# Side-chain swaps in a minibinder for a Sel1 repeat-containing protein

The target was a Sel1 repeat-containing protein from Burkholderiales.

Target sequence: MTYRQAAEAAHLLCCSEDIEIAQLGMSIATDLAEQGCYLAKLTLVYVYSRGGPTSVDKKLAMKWAQSAKEMHGCLSDAADLYDAGLRCMWDEFFQSTRDEALELWLQAAALGNGEALYAYCDATRHADRPVDWSAKLERAAELGSMQAMVELSEQPHVRGTSKELLWLRAAVALGSLRAKELLQGLLH

Starting binder sequence: MSFMSQELFIELAPKLKEYKKSNSDKSTEDIFELASLLKKIMNSDDEEEVEELAEEFEKILKK

Predicted structure:
């Protein structure tokens, strides 16, 4: 059982400047994490590593990171797999390798997560030929990666064509502020 | 996310706090549902949807 939207709300509450609301978020995140919600465990790593609702406690941050990492072999949600890759790549509390992050992103991409495909391709960019990279970038954009859409719009063979606007409008529709700035510059 | 949804999130979060505090023995499922409704409100650009979600939130608070 997963309460992903509840976990997202708990994280937002944890970021409140009102300490009592932040403590509410902490309480909800703790309850969710104890029931096996992956995203809530990530919130507890964040809170204990940086403080806010509670004092910084790096031992507890490490404990929750280990608890989250134990789930990496059984995650089935593409968003959780993408987040797990991010934590393996950049969160020192996870004590993980680049290869572990890449494997999690490939699993997320196989489930249709475009941002995971983009992250994988970006991390392995130097190993690819330019034509292979371009094809992967297009596929990531087709799977909904805003970053891939923006990067495609900047390609030399796309700039100045109708495809430039097409990709930028798609990224704006998904909420890309960068694409919105680029699009406004082109229309004026 | 609109400024209206953000203002409603700020208004409703204290009510969830008081609900959780007042019902320490309450099912965590109701707490999770209330939290999920807050996130759905934050994600919505539709004023009618936001009103319906807020009404559902208040309904759970009163049971």
């Amino acid at each position: 059982m997963t309460y992903r939207q509840a976990a997202e709300a708990a994280h937002l509450l944890c970021c409140s400047e009102d300490i009592e609301i932040a403590q509410l978020g902490m309480s909800i995140a703790t309850d969710l994490a104890e029931q096996g919600c992956y995203l809530a465990k990530l919130t507890l790593v964040y809170v204990y590593s940086r403080g806010g609702p509670t004092s910084v406690d790096k031992k507890l941050a490490m404990k929750w990171a280990q608890s989250a990492k134990e789930m990496h072999g059984c995650l089935s949600d593409a968003a959780d797999l993408y987040d797990a890759g991010l934590r393996c790549m950049w969160d020192e509390f996870f004590q993980s390798t680049r290869d572990e992050a890449l494997e999690l992103w490939l699993q997320a991409a196989a489930l249709g997560n475009g941002e995971a495909l983009y992250a994988y391709c970006d991390a392995t960019r130097h190993a690819d030929r330019p034509v292979d990279w371009s094809a992967k970038l297009e596929r990531a954009a087709e799977l909904g990666s805003m970053q891939a859409m923006v990067e495609l719009s900047e390609q030399p063979h796309v700039r100045g064509t109708s495809k430039e606007l097409l990709w930028l409008r798609a990224a704006v529709a998904l909420g890309s502020l960068r694409a919105k700035e680029l699009l406004q510059g082109l229309l004026h | 996310m609109s400024f209206m949804s953000q203002e409603l999130f700020i208004e409703l979060a204290p009510k969830l706090k008081e609900y959780k505090k007042s019902n320490s023995d309450k099912s965590t499922e109701d707490i999770f549902e209330l939290a999920s409704l807050l996130k759905k409100i934050m994600n919505s650009d539709d004023e009618e949807e936001v009103e319906e979600l807020a009404e559902e939130f208040e309904k759970i608070l009163k049971k």

No experiments stand behind these structures or binding outcomes; all are computed predictions.

## Trial 1: F9→Y and K17→Y

Where F9→Y and K17→Y were made together, the binder's predicted affinity fell far below that of the starting design, which served as the parent sequence. Both positions lay in the binder's first helix, where F9 had rested against target L13, and K17 had touched target E20 and L24 and formed a salt bridge with E20.

The variant could not be placed reliably on the target. One swap added a hydroxyl beside a leucine and the other removed a charge pair, so either might have been costly. Neither was kept.

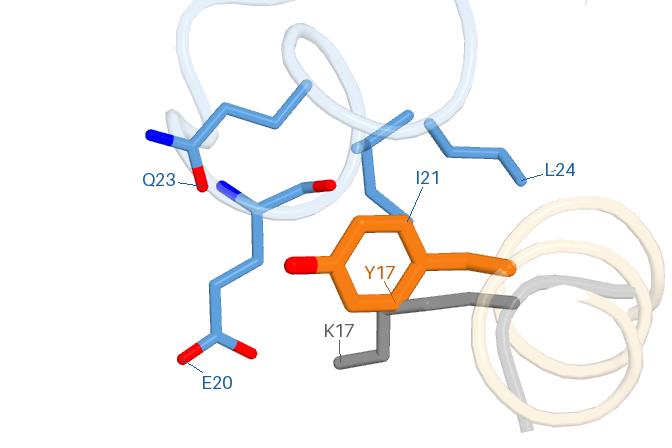
K17→Y near target E20, I21 and L24, laid onto the parent's pose, with the old side chain gray, the new one orange and target residues blue. These views use one predicted model apiece and draw its polar contacts as dashes; some don't hold up in repeat predictions, and the text doesn't count them.

## Trial 2: F32→I and S36→D

As for F32→I with S36→D, the binder ended up with far worse predicted binding, and the pair was dropped. In the binder's second helix, F32 had nestled among target Y3, D31, L32 and Q35, while S36 had hydrogen-bonded to the backbone of target A6.

No dependable bound arrangement emerged. Losing a broad aromatic ring and putting a carboxylate near the target's backbone were both plausible causes, which this trial could not separate.

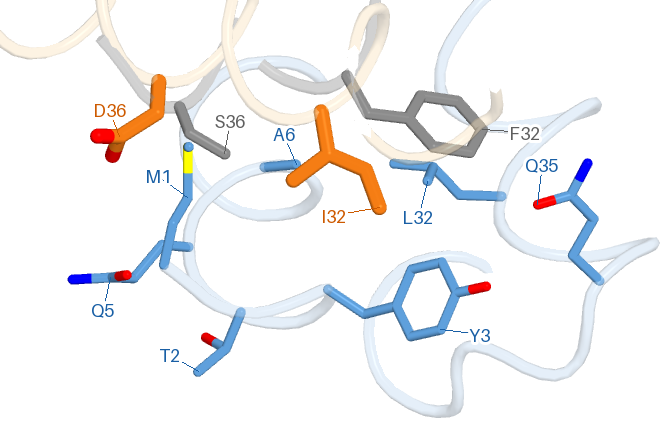
F32→I and S36→D, with target Y3, Q5, A6, L32 and Q35.

## Trial 3: K20→Y

In terms of predicted binding, K20→Y made the binder inferior to the parent sequence. Binder K20, in the first helix, had lain along target L24, S27 and I28, with a hydrogen bond to S27 and a salt bridge to D31.

The tyrosine's contacts were uncertain because the variant had no trustworthy pose. Lysine offers a flexible hydrocarbon stem with a positive tip, which may have suited this mixed surface better than a rigid, neutral ring. K20 stayed.

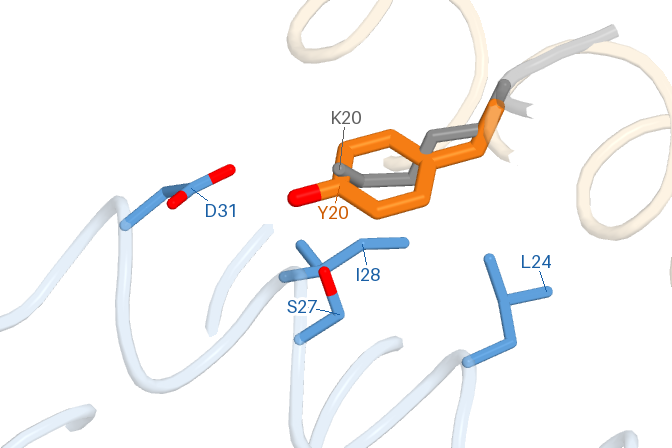
K20→Y laid onto the parent's pose, beside target L24, S27, I28 and D31.

## Trial 4: S36→H

Benchmarked against the parent sequence, the S36→H variant ranked far lower for predicted binding and was set aside. The binder's short serine had reached the backbone of target A6, implying that the second helix passed very close to the target there.

With histidine, the complex could not be modelled with confidence. The likely difficulty was size, since an imidazole ring needs much more room than a hydroxyl.

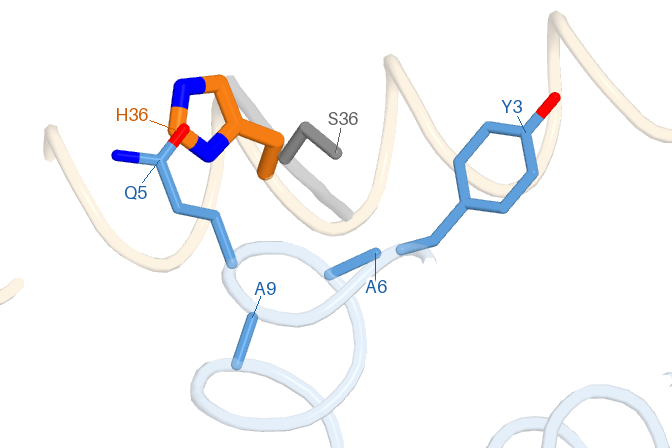
S36→H, with target Y3, Q5, A6 and A9.

## Trial 5: K40→D

Applied to this binder, K40→D was predicted to be detrimental to binding. Binder K40, in the second helix, had leaned against target Q5, whereas the variant's placement was left in doubt.

Aspartate may have been too short to keep that contact, and it reversed the charge near a target helix carrying the acidic E8. The parent sequence kept its lysine.

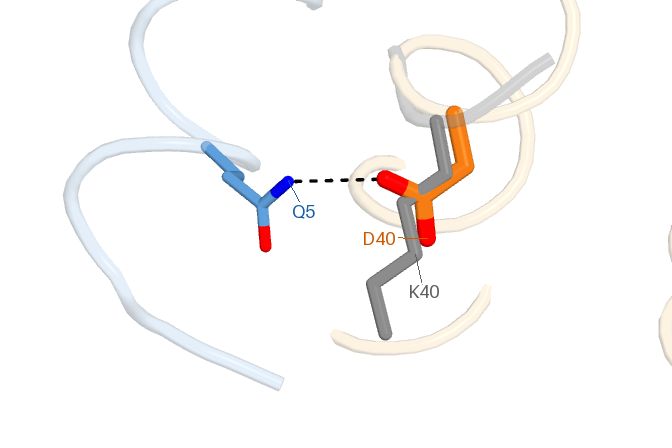
K40→D beside target Q5.

## Trial 6: F9→Q and F32→L

When we introduced F9→Q and F32→L, what we saw was much looser predicted binding. The swaps removed an aromatic ring from each binder helix: F9 had met target L13, and F32 had met target Y3, D31, L32 and Q35.

The variant found no convincing position on the target. Glutamine is a polar partner for a leucine, and leucine lacks phenylalanine's flat face, but the blame could not be divided between the swaps. Both were discarded.

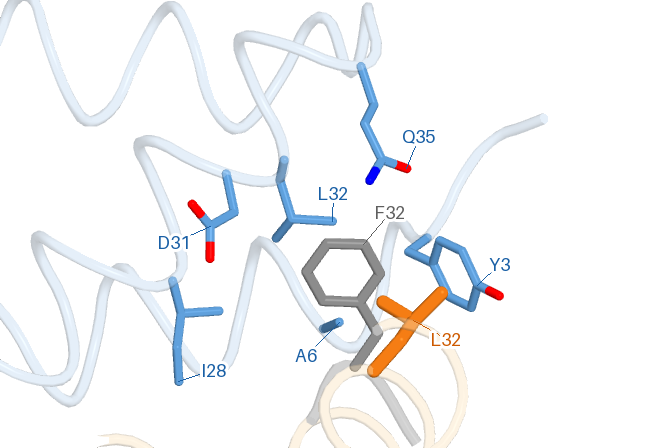
F32→L laid onto the parent's pose, among target Y3, I28, D31, L32 and Q35.

## Trial 7: K39→F

Where K39→F was made, the binder's predicted affinity climbed. In the binder's second helix, K39 had touched target Q5 and E8 without forming a salt bridge to the glutamate. Phenylalanine kept both neighbours and also reached target A9.

The lysine had apparently served mainly as packing material. A ring could plausibly do that job better, covering the alanine's methyl group and the hydrocarbon stems of the polar residues. K39→F was carried into the new parent sequence.

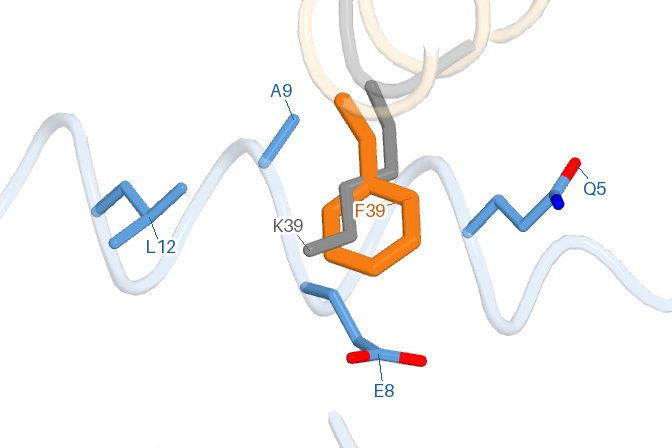
K39→F, with target Q5, E8, A9 and L12.

## Trial 8: A35→E

As for A35→E, the binder was predicted to end up binding far worse than the new parent sequence. Binder A35, in the second helix, had sat directly against target A6, and the glutamate variant gave no reliable complex.

Alanines in contact leave little space between their helices. Glutamate probably crowded that space and brought a charge where water could not easily reach it. A35 was retained.

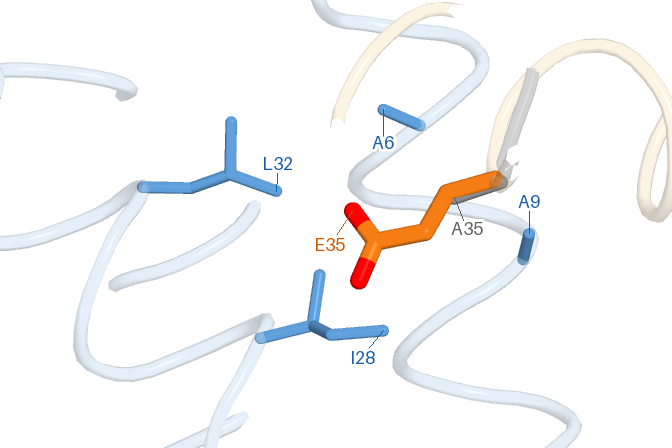
A35→E laid onto the parent's pose, near target A6, A9, I28 and L32.

## Trial 9: L38→Y

In terms of modelled binding, L38→Y left the binder greatly inferior to the parent sequence and was not adopted. L38, in the binder's second helix, had made no consistent contact with the target, and the variant's pose was uncertain, so the contacts did not explain the result. The larger, more polar tyrosine might have disturbed the binder's own packing or intruded on the interface.

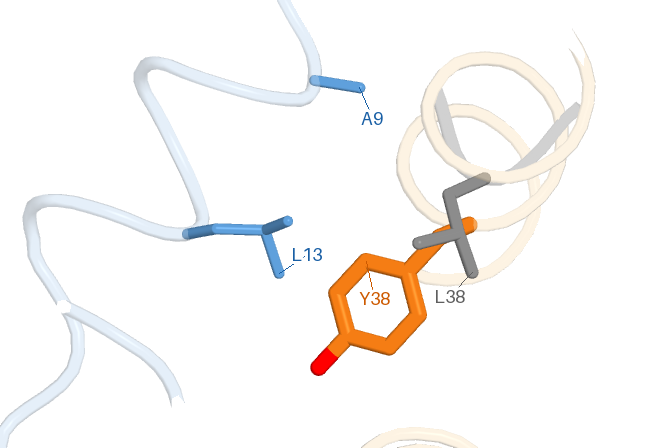
L38→Y, with target A9 and L13.

## Trial 10: L16→I and F32→S

Compared with the parent sequence, the variant carrying L16→I and F32→S came out far lower for computed binding. Binder L16, in the first helix, had contacted target L24 and I28. In this parent, binder F32 also reached target I28, alongside Y3, D31, L32 and Q35.

Neither new side chain could be located with confidence. Serine would have stripped most of the nonpolar surface from position 32, making it the more drastic change chemically, but the trial isolated neither swap. The parent sequence was unchanged.

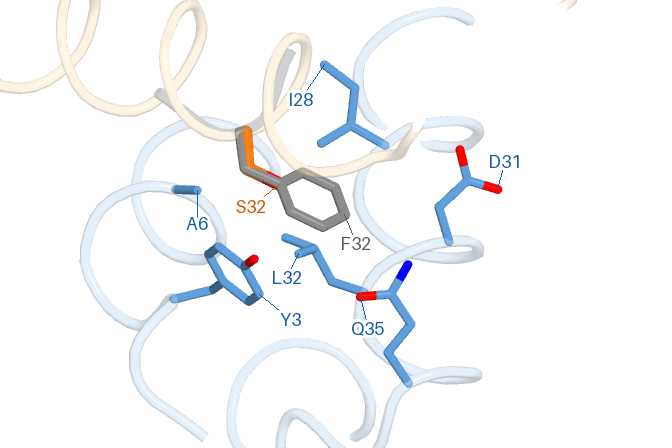
F32→S among target Y3, I28, D31, L32 and Q35.

## Trial 11: A13→G

Applied to the parent sequence, A13→G was predicted to be severely detrimental to binding. The methyl group of A13, in the binder's first helix, had pressed against target I21, and without it no well-defined complex appeared.

Glycine removes side-chain packing and also makes a helix more flexible, so the loss could have reflected either effect. The alanine remained.

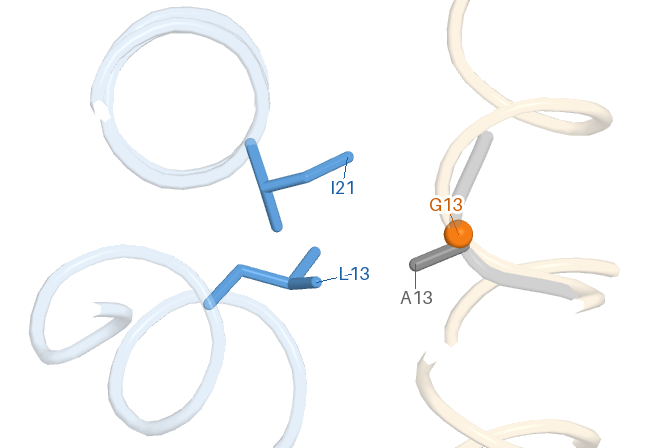
A13→G, with target L13 and I21.

## Trial 12: F32→V

When we introduced F32→V, the prediction was for much looser binding. The binder's valine still touched target Y3 and picked up A6, but it gave up the ring's contacts with target I28, D31, L32 and Q35. Binder L16 also lost its contact with target I28.

Phenylalanine had spanned the gap from the target's N-terminal helix to the helix bearing I28. Valine seemed too short to do so, and the swap was dropped.

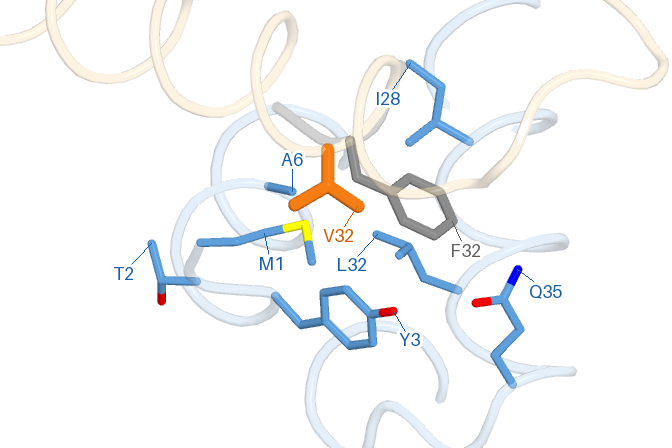
F32→V, with target Y3, A6, I28, L32 and Q35.

## Trial 13: F32→I

Where F32→I was made alone, the binder's predicted affinity dropped steeply. The ring's fit between target Y3 and the residues from I28 to Q35 gave way to a complex too uncertain to interpret.

Isoleucine is strongly hydrophobic, so this site seemed to need phenylalanine's reach and flat shape as well. This swap could have accounted for the loss in trial 2 by itself, leaving the effect of S36→D unknown. F32 was kept.

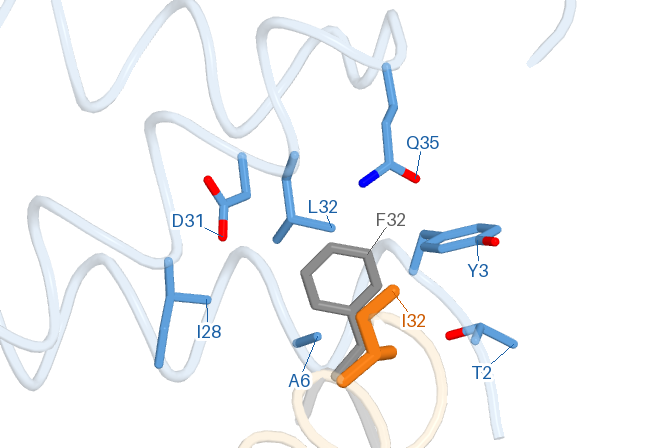
F32→I, with target Y3, A6, I28, D31, L32 and Q35.

## Trial 14: A13→Y

As for A13→Y, the binder ended up with much weaker modelled binding, and the swap was rejected. Binder A13 had fitted against target I21, but the tyrosine variant settled into no credible pose.

Together with the glycine result, this suggested a narrow size preference. A methyl group appeared to fill the available space, whereas a phenol ring probably held the helices apart.

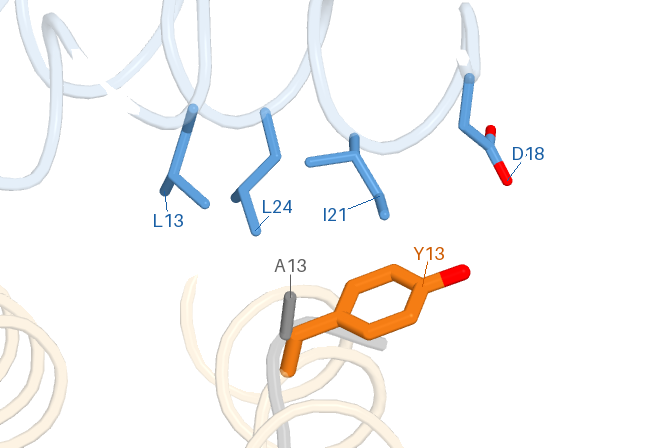
A13→Y near target L13, D18, I21 and L24.

## Trial 15: L16→I

In terms of predicted binding, L16→I on its own made the binder superior to the parent sequence. Isoleucine kept the leucine's contact with target L24 but not the one with I28. Elsewhere in the first helix, binder F9 gained target L12, binder K17 traded target L24 for I21, and binder K20 stopped packing against target S27 and I28.

These mixed changes did not clearly explain the gain, though branching closer to the backbone may have reseated the helix. The result also pointed to F32→S as the likely problem in trial 10. L16→I joined K39→F in the parent sequence.

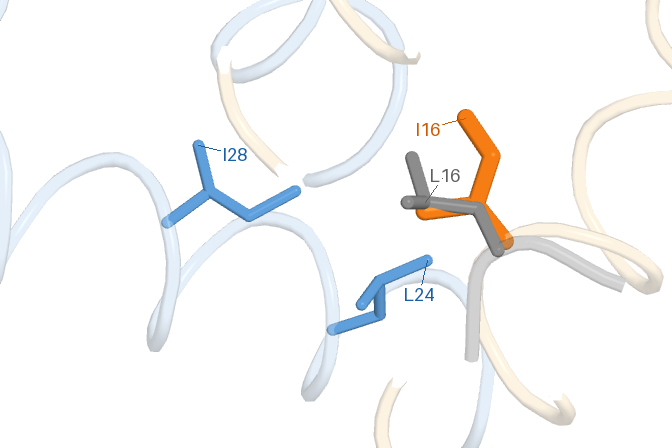
L16→I beside target L24 and I28.

## Trial 16: S36→A

Benchmarked against the updated parent sequence, the S36→A variant ranked about equally for predicted binding. Alanine gave up the hydrogen bond to the backbone of target A6 and instead rested against target Q5 and A6. Binder F39 also gained a contact with target A9 relative to this parent.

The hydrogen bond therefore seemed replaceable. Given the histidine result, small size probably mattered more here than the hydroxyl did. With no clear gain, S36 stayed.

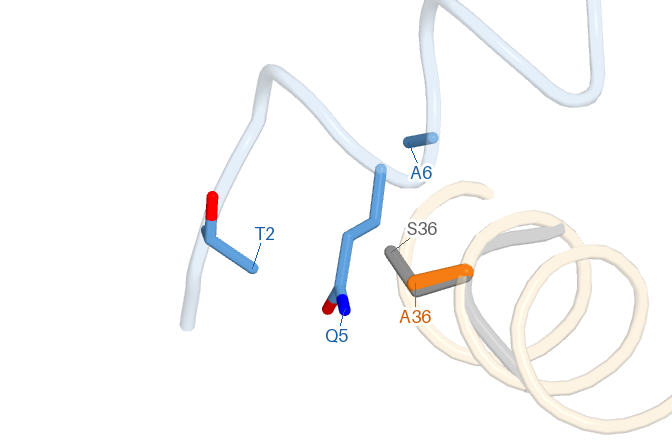
S36→A, with target T2, Q5 and A6.

## Trial 17: P14→Y and E33→Q

Applied together, P14→Y and E33→Q were predicted to be beneficial for binding. In the binder's first helix, P14 had touched only target I21, while tyrosine lay against D18, E20 and I21 and hydrogen-bonded to D18, a loop residue. Position 33, in the second helix, had no lasting target contact before or after.

Binder I10 gained target I21, and binder S36 moved its hydrogen bond from the backbone of target A6 to Q5, against which it now also rested. Binder K17 lost target I21, and binder M42 lost target L12.

Tyrosine's wider reach and the removal of a proline from a helix offered a plausible explanation. However, E33→Q removed a negative charge from a binder facing several acidic residues, so neither swap could take sole credit. Both were kept.

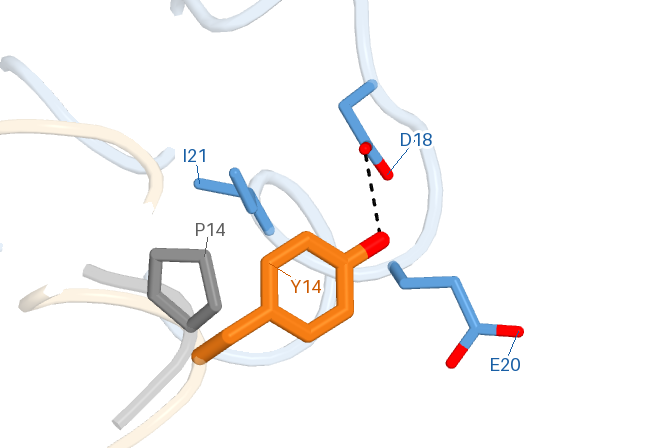
P14→Y, with target D18, E20 and I21.

## The resulting design

The best design carried P14→Y, L16→I, E33→Q and K39→F. Its predicted binding was far better than the starting design's, and its interface was modelled with confidence.

Final binder sequence: MSFMSQELFIELAYKIKEYKKSNSDKSTEDIFQLASLLFKIMNSDDEEEVEELAEEFEKILKK

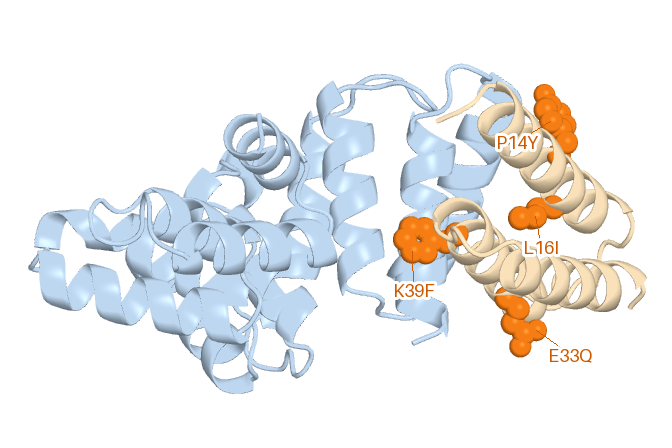
The whole final complex, with the target pale blue, the binder pale orange and side chains that differ from the start as orange spheres.

## What this target wanted from a binder

On the binder's second helix, the predictions favored aromatic rings on either side of small residues. F32 bridged target Y3 and the helix bearing I28, and F39 covered target Q5, E8, A9 and L12. Between them, alanine at 35 and serine or alanine at 36 suited the close approach to target A6.

On the first helix, they favored alanine at 13 against target I21 and isoleucine at 16 against target L24. Binder F9 covered target L12 and L13, binder Y14 hydrogen-bonded to target D18, and binder K17 paired with target E20, although these positions were never changed alone. Lysine was preferred to the alternatives tried at binder positions 20 and 40, even though K20 was no longer among the final contacts. Leucine was preferred at binder position 38, where it ultimately touched target L13.

The predictions argued against smaller aliphatic residues at binder position 32, glycine at 13, bulky rings at 13, 20, 36 or 38, and acidic side chains at 35 or 40.